Substitutions in a minibinder against a YARHG domain protein

The target is a YARHG domain-containing protein from the bacterial family Paracoccaceae.

Target sequence: MPRLIATFLLLLTVSPALANDPYCERPWFIRNLIFDRAGYCFSSALGQSVFDNSDCTGTDVALSDRDSQAVAQIRELEAWMGCKMDTGVRRLETLPELQDLRRFAVLPVPIDEGSYGCIGYLGPDLPLYTAPGAITGPVMGTIRVGSSILFEYMPERGWDFVTAYADGWKGPPSASGWLDMRFGEPECQDYAG

The binder has 63 residues, with three strands and a helix.

Starting binder sequence: MKKDTKKMILRVGGVFYSFLLTKNPDGTIDAKLLSSDKSPLSPDFRGRFKSVTDLDRYIASLQ

Backbone model:
């Protein structure tokens, strides 16, 4: 078989699955994880691949007032970005990064209004928690001196969901979770944002 | 007419960028650099991109 026949066959295998826009994957994931936790039964290939449908209850799920507002805010961000998520594919390209969010009882709303970074955190270890106010629950991560701290989610009741990095802004996060901001902000060598 | 704007943080190649992004009627975005960590971009950088992802890809191409 000449290679030219194989070339024509590749043209007939029309749609290599295009990856979704990475900047659209995080808001999609958070919004749909809210629905998954409420018992939503996903019918799309993507929803069934990303979420466990084995114990779902239906498509008419009840959301708390907080979660309803979060979903509305996330939909507004998706619309602003022009997100057109293809739910016929079976993966999120950024899922390895996004999976960490499953650890938290309260999911943060992505936004960068007022976003900033702490460079070279100076204080004692900062515990991170699963939800705003959850100081009697498990410590989900610890921010250590010298860390960079990224603030890019909406604050809630004086708490911020943060991502920390041990060595500048490089590599995977060293910690993430809800940081108590009610009694002051972290002291840092420098700030960015 | 005012354009819909957002401040957005991009982390590209380990470098922190703060942009003012303005959505145009045709769906493109105008990007103005506000601040960055150790940026290869000039401090007065401006550009027009089809999406936030295209802005990210442009920055990545400079690194």
């Amino acid at each position: 078989m000449p290679r030219l026949i194989a070339t024509f066959l590749l043209l007939l295998t029309v749609s290599p699955a295009l990856a979704n826009d990475p900047y659209c994957e995080r808001p999609w994931f958070i919004r749909n994880l809210i629905f998954d936790r409420a018992g939503y039964c996903f019918s799309s290939a993507l929803g069934q691949s990303v979420f466990d449908n084995s114990d779902c209850t239906g498509t008419d799920v009840a959301l708390s007032d907080r979660d309803s507002q979060a979903v509305a805010q996330i939909r507004e961000l998706e619309a602003w970005m022009g997100c057109k998520m293809d739910t016929g594919v079976r993966r999120l390209e950024t899922l390895p990064e996004l999976q960490d969010l499953r650890r938290f009882a309260v999911l943060p709303v992505p936004i960068d209004e007022g976003s900033y970074g702490c460079i070279g955190y100076l204080g004692p270890d900062l515990p991170l928690y699963t939800a705003p106010g959850a100081i009697t629950g498990p410590v989900m991560g610890t921010i250590r001196v010298g860390s960079s701290i990224l603030f890019e989610y909406m604050p809630e009741r004086g708490w911020d969901f943060v991502t920390a990095y041990a060595d500048g802004w490089k590599g995977p996060p060293s910690a993430s979770g809800w940081l108590d901001m009610r009694f002051g902000e972290p002291e840092c060598q420098d700030y960015a944002g | 007419m005012k354009k819909d704007t957002k401040k957005m943080i991009l982390r590209v190649g380990g470098v922190f960028y703060s942009f003012l992004l303005t959505k145009n009627p045709d769906g493109t975005i105008d990007a103005k650099l506000l601040s960055s960590d150790k940026s290869p971009l000039s401090p007065d950088f401006r550009g027009r991109f089809k999406s936030v992802t295209d802005l990210d890809r442009y920055i990545a191409s400079l690194q």

The site on the target includes helical residues such as Tyr23, Leu77 and Trp80, strand residues such as Tyr116, Leu150 and Tyr165, and loops bearing Asp112 to Ser115 and Trp169. All structures and outcomes here are computational predictions, untested by experiment. Each step alters the parent, meaning the best design so far, and is compared with it.

Step 1. Following R11Q, L21M and D56W, predicted binding is greatly reduced. In the parent, Arg11 on the first strand lies against the target's Tyr165 and Trp169, Leu21 on the second meets target Trp80, and Asp56 on the helix hydrogen-bonds to target Tyr23. The variant cannot be placed reliably on the target, so its contacts are unknown and no single substitution can be blamed. The starting design remains the parent.

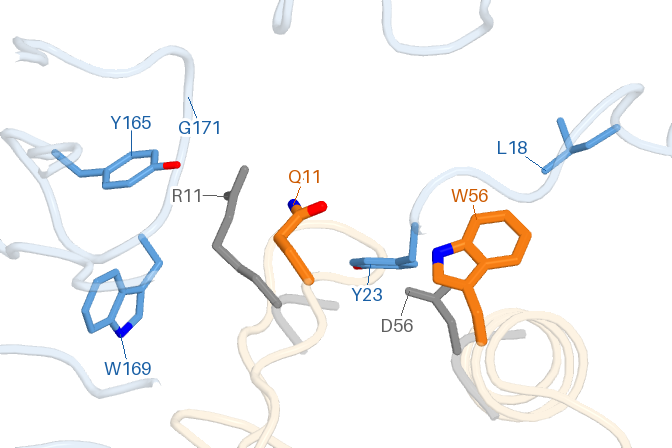
R11Q and D56W with target Tyr23, Tyr165 and Trp169, showing old side chains in gray, new ones in orange and target residues in blue. Here and below, any dashes link polar atoms that lie close in one sampled model; the description keeps to bonds found in a majority of the models.

Step 2. Computed affinity following K7P turns out lower. The binder's Lys7, on the first strand, only grazes target Asp112 and Glu113. Proline meets target Gly114 and forms a backbone hydrogen bond with Ser115, but the binder's Lys6 loses target Leu77. With its rigid ring and no amide hydrogen, proline probably suits this strand poorly. It is dropped.

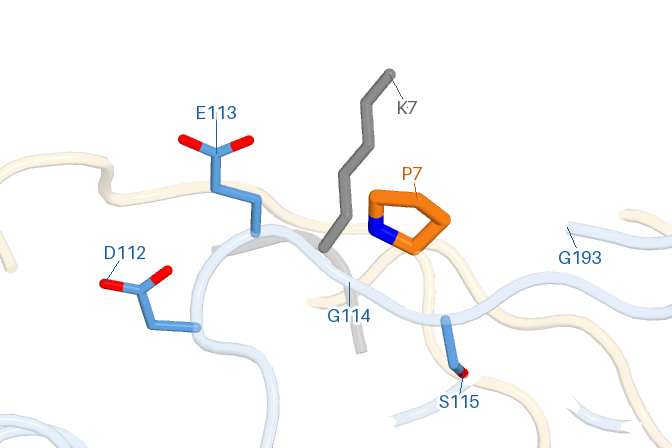
K7P beside the target loop from Asp112 to Ser115.

Step 3. If the binder takes on K7I, its engagement with the target is expected to be roughly preserved. Where lysine made glancing contact, isoleucine rests against target Gly114 and Gly193, and its backbone pairs with Glu113 and Ser115. Isoleucine suits strands, yet the added contacts bring no clear gain, and the parent keeps Lys7.

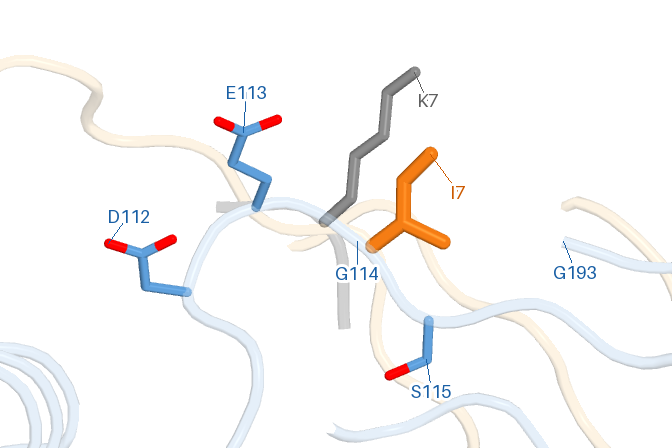
K7I with target Glu113, Gly114, Ser115 and Gly193.

Step 4. The F16Y variant, modelled in complex with the target, is seemingly a stronger binder. Phe16, on the second strand, sits among the target's Tyr116, Gly117, Leu150, Trp169 and Ala192. Tyrosine keeps Trp169 and Ala192 and trades the others for Ile119, while the binder's Asp37 loses its hydrogen bond to Trp169. The hydroxyl has no evident bonding partner, so the benefit may lie in how the ring is seated. Tyr16 is carried forward.

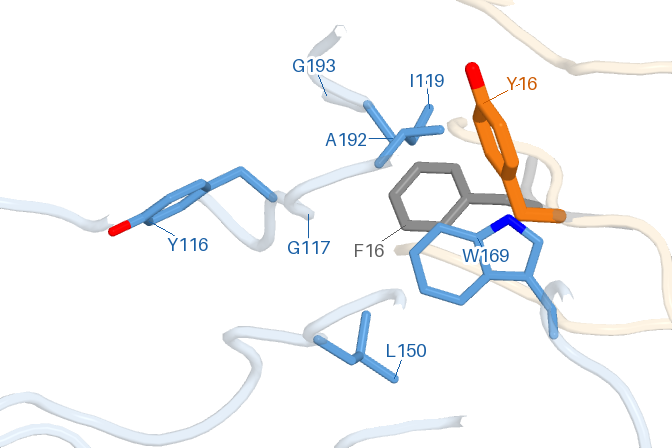
F16Y among target Tyr116, Ile119, Leu150, Trp169 and Ala192.

Step 5. With V15H, the binder's predicted hold on the target tightens. Neither valine nor histidine at this second-strand position touches the target consistently. The binder's Lys7 gains a backbone hydrogen bond with target Glu113, so the effect may be indirect, but the local contacts do not explain it. His15 joins the parent.

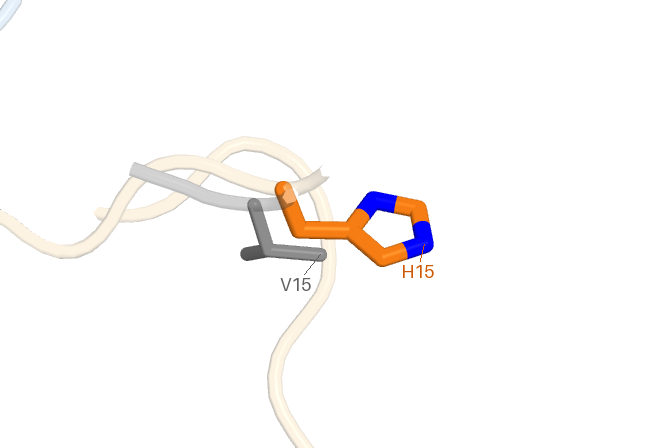
V15H, with no target residue near enough to be drawn.

Step 6. With Y16F in place, the binder is predicted to underperform the parent. The ring leaves target Ile119 and returns to Tyr116, Gly117 and Leu150. The binder's Lys7 and Ser35 gain hydrogen bonds to the target backbone, but its Asp4 loses one to target Trp80 and its Lys6 lets go of target Asp112. Tyrosine is thus favored with either valine or histidine at position 15, and it stays.

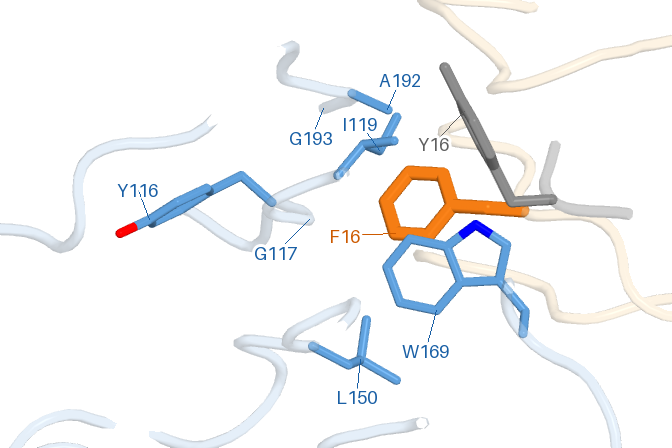
Y16F among target Tyr116, Gly117, Ile119, Leu150 and Trp169.

Step 7. Following L21K, modelled binding is sharply reduced. The binder's Leu21 lies against target Trp80, whereas lysine finds no lasting contact. The whole binder shifts, its Lys6 leaving target Leu77 and Trp80 and its Asp4 losing the backbone bond to Trp80. A flexible, charged side chain is probably a poor replacement for a greasy one against this indole ring. Leu21 is retained.

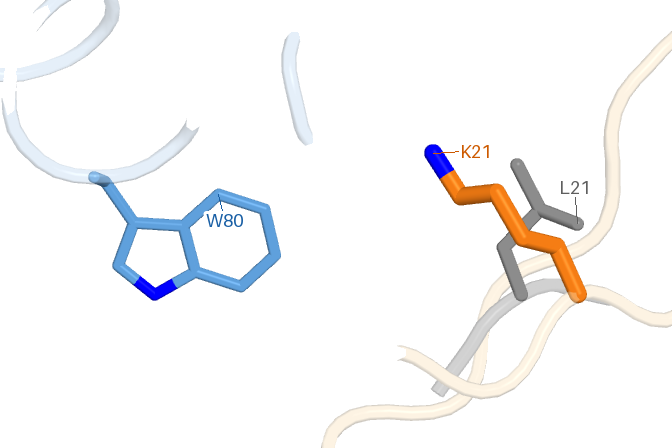
L21K next to target Trp80.

Step 8. Predicted affinity following L21I turns out essentially unchanged. Isoleucine touches target Trp80 as leucine does, although the binder's Ile29 loses that ring and its Asp4 and Lys7 lose backbone bonds to target Trp80 and Glu113. Set beside the lysine result, this suggests that nonpolar character matters more here than exact branching. The parent is kept.

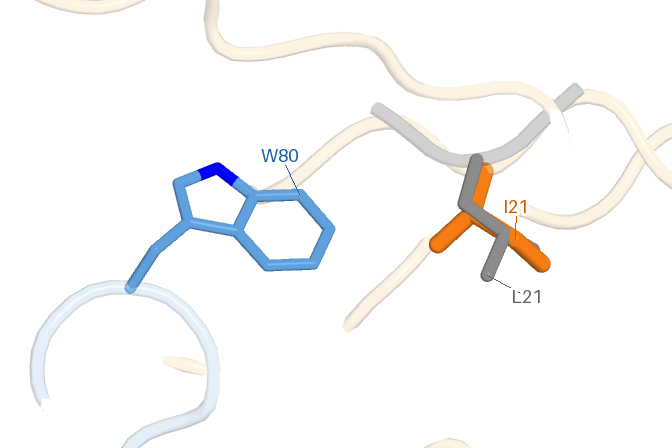
L21I next to target Trp80.

Step 9. If the binder takes on K7Q, its modelled engagement will likely stay about the same. In this parent, Lys7 pairs through its backbone with target Glu113 and Ser115 and rests on Gly114 and Gly193. Glutamine gives up Glu113, keeps the rest and adds hydrogen bonding to Ser115. Since lysine, isoleucine and glutamine all serve, the backbone seems to do most of the work here. Lys7 stays.

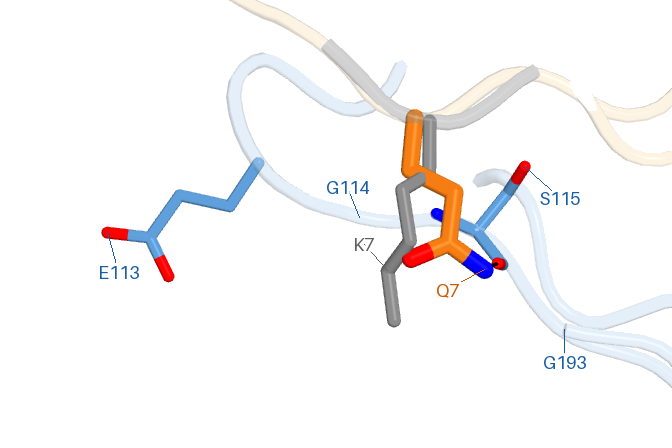
K7Q with target Glu113, Gly114, Ser115 and Gly193.

Step 10. The variant with K3N, R11T and V52A is, as modelled, a much weaker binder. Arg11 stretches along target Tyr165 and Trp169, hydrogen-bonding to Tyr165 and to the backbone of Trp169 and Gly171; the shorter threonine only touches Trp169. On the binder's helix, Ala52 keeps target Tyr23 but loses Met81, while loop position 3 remains marginal. The binder's Leu21 also leaves target Trp80. Losing arginine's reach is a plausible cause, though it is not isolated. All three are discarded.

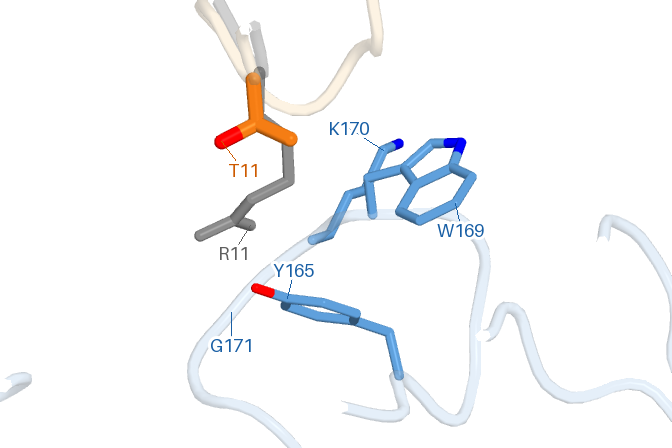
R11T with target Tyr165, Trp169, Lys170 and Gly171.

Step 11. With K6Y, I9L and L10F, all on the first strand, the computed hold loosens. Tyr6 keeps target Leu77 and Trp80 but swaps Asp112, whose backbone lysine bonded, for Ile111. Leu9 keeps only target Leu150, losing isoleucine's contacts with Ser115, Tyr116 and Ala192. Phe10 meets target Tyr23 as leucine did. The binder's Lys7 also loses its backbone pairing, suggesting that together the changes unseat this strand. None is kept.

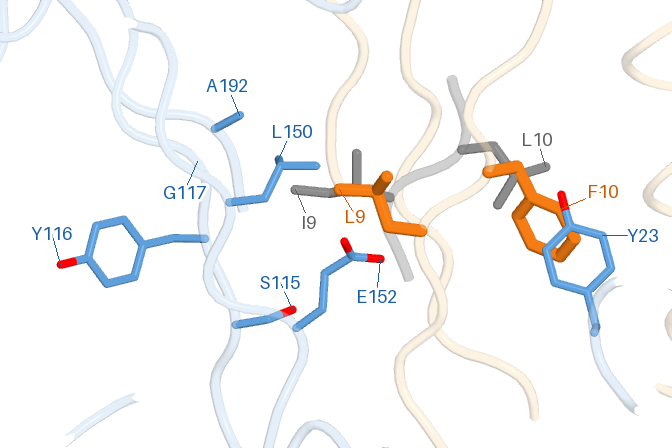
I9L and L10F with target Tyr23, Ser115, Tyr116, Leu150 and Ala192.

Step 12. With K3R, I29E and L34H in place, the binder is predicted to fall far short of the parent. Arg3 turns a glancing contact into a salt bridge with target Glu113 and a backbone bond to Trp80. On the third strand, Glu29 barely reaches the Trp80 ring that isoleucine covered, and His34 brushes target Gly193, where leucine had no regular partner. The binder's Leu21 also loses Trp80. A charge in this nonpolar patch may be the cost, though the substitutions cannot be separated. The parent stands.

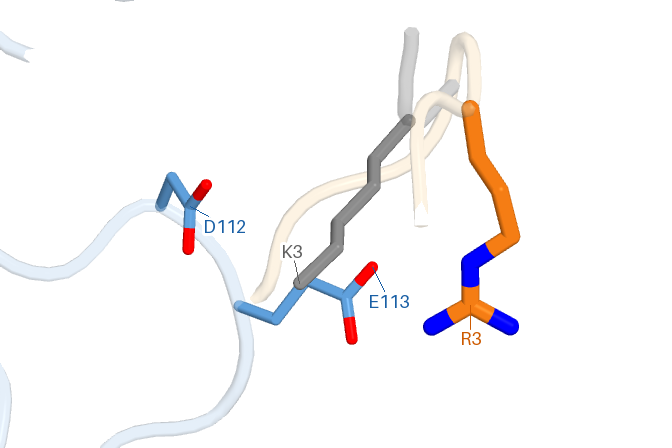
K3R beside target Asp112 and Glu113.

Step 13. Following M1L, I29M and S51T, predicted binding is enhanced. Met29 lies against target Trp80 as isoleucine did, keeping that patch nonpolar. In the binder's loops, position 1 stays clear of the target and position 51 still only skims target Asp21. Some contacts even lapse, including binder Ile9 with target Ala192 and binder Val52 with target Met81. The contacts leave the gain unexplained, and all three substitutions enter the parent together.

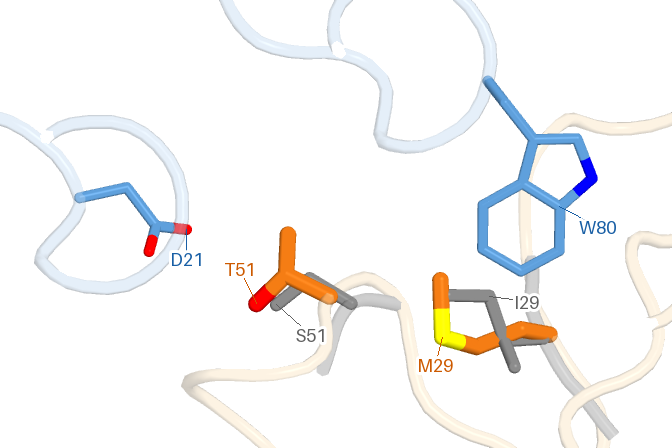
I29M and S51T with target Trp80 and Asp21.

Step 14. Computed affinity following D4N, P25D and S35R turns out lower. Ser35, on the third strand, just brushes the target's C-terminal end; arginine forms a salt bridge with Asp190 and bonds to the Tyr191 backbone. In the loops, Asn4 gains a backbone bond to target Trp80, and position 25 remains out of contact. However, the binder's Arg11, Ser18 and Asp37 lose hydrogen bonds to target Gly171, Gly193 and Trp169 respectively, which may outweigh the gains. The set is dropped.

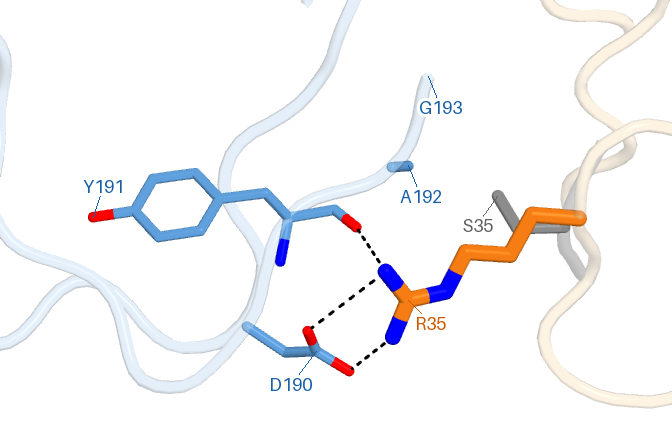
S35R with target Asp190, Tyr191, Ala192 and Gly193.

Step 15. If the binder takes on K7I, S35R and T53S, its engagement is expected to be largely preserved. Ile7 keeps lysine's backbone pairing and adds target Gly193, and Arg35 again bridges to target Asp190. On the helix, Ser53 loses threonine's hydrogen bond to target Asp21, while binder Lys6 and Ser18 lose contacts with target Asp112 and Gly193. Gains and losses may cancel. The parent is unchanged.

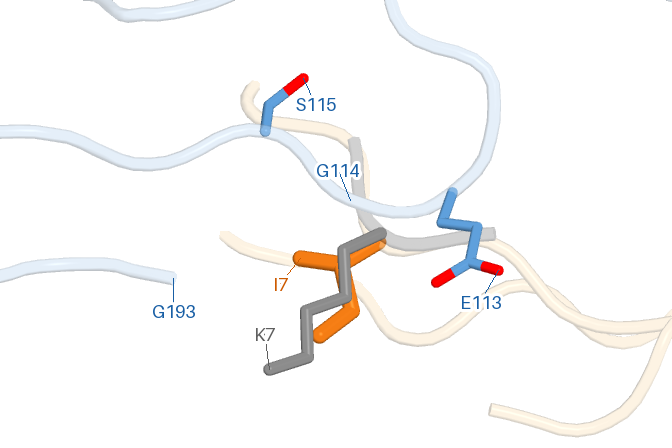
K7I alongside target Glu113, Gly114, Ser115 and Gly193.

Step 16. The variant with T5K, I9M and S35L is, in the modelled complex, a far weaker binder. Lys5 loses threonine's slight touch on target Trp80, and Leu35 is as peripheral as serine. Met9 keeps target Leu150, adds Ala192 and a backbone bond to Ser115, but no longer packs against Ser115 or Tyr116. The binder's Arg11 turns toward target Leu150 and Glu152, losing its packing on Tyr165 and its bonds to the Trp169 and Gly171 backbone. That rearrangement may explain the drop, whichever substitution causes it. None is adopted.

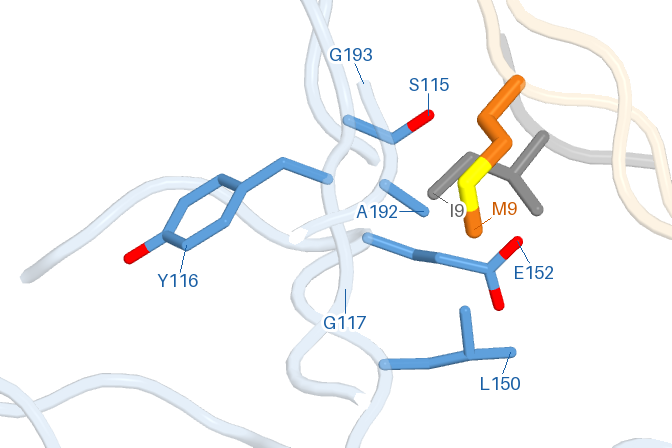
I9M with target Ser115, Tyr116, Leu150 and Ala192.

Step 17. With M8H, the predicted hold loosens greatly. Met8, on the first strand, only lightly touches target Met81 and Ser115. Histidine presses against target Asp112, and the binder's Ser18 loses its hydrogen bond to target Gly193. These small changes hardly explain so large an effect, though a rigid polar ring may fit poorly where flexible methionine sat. Met8 remains.

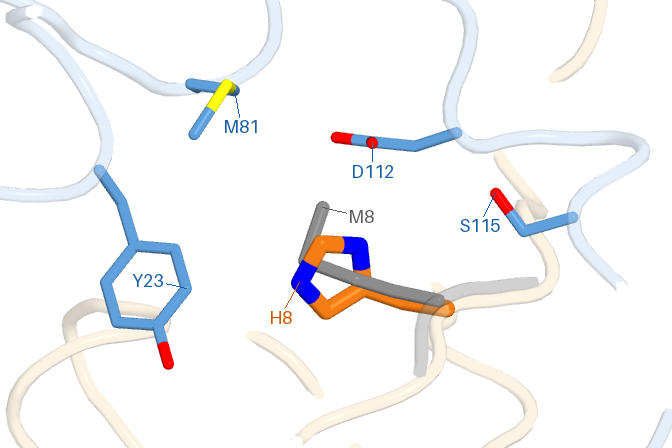
M8H with target Tyr23, Met81, Asp112 and Ser115.

The best design overall comes from step 13 and carries M1L, V15H, F16Y, I29M and S51T. It is predicted to bind far better than the starting design, with a confidently modelled interface.

Final binder sequence: LKKDTKKMILRVGGHYYSFLLTKNPDGTMDAKLLSSDKSPLSPDFRGRFKTVTDLDRYIASLQ

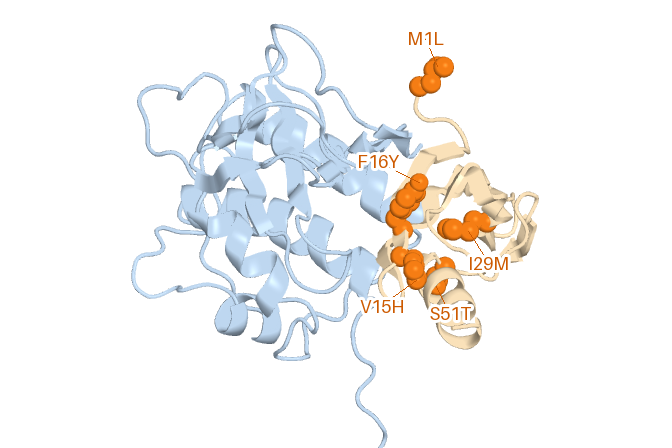
The whole final complex, with the target in pale blue, the binder in pale orange and side chains that differ from the start as orange spheres.

The predictions favor a binder that covers target Trp80 with nonpolar side chains: leucine or isoleucine at position 21 and methionine or isoleucine at 29, flanked by Lys6 and Lys23. Near target Trp169, they favor tyrosine over phenylalanine at binder position 16 and appear to favor a long, hydrogen-bonding arginine at 11. Between these patches, the binder's backbone at position 7 pairs with the target's Glu113 to Ser115 loop and tolerates varied side chains, while binder Ile9 rests on target Tyr116 and Leu150. The evidence for Arg11, Ile9 and position 29 comes only from combined substitutions. The binder's Leu10, Val52 and Asp56 meet target Tyr23, though none is tested alone, and its His15 is favored without direct contact.

The predictions disfavor proline at binder position 7, histidine at 8, lysine at 21 and probably glutamate at 29. They also caution against trading established contacts for peripheral salt bridges, since no variant that gains one is predicted to outbind its parent.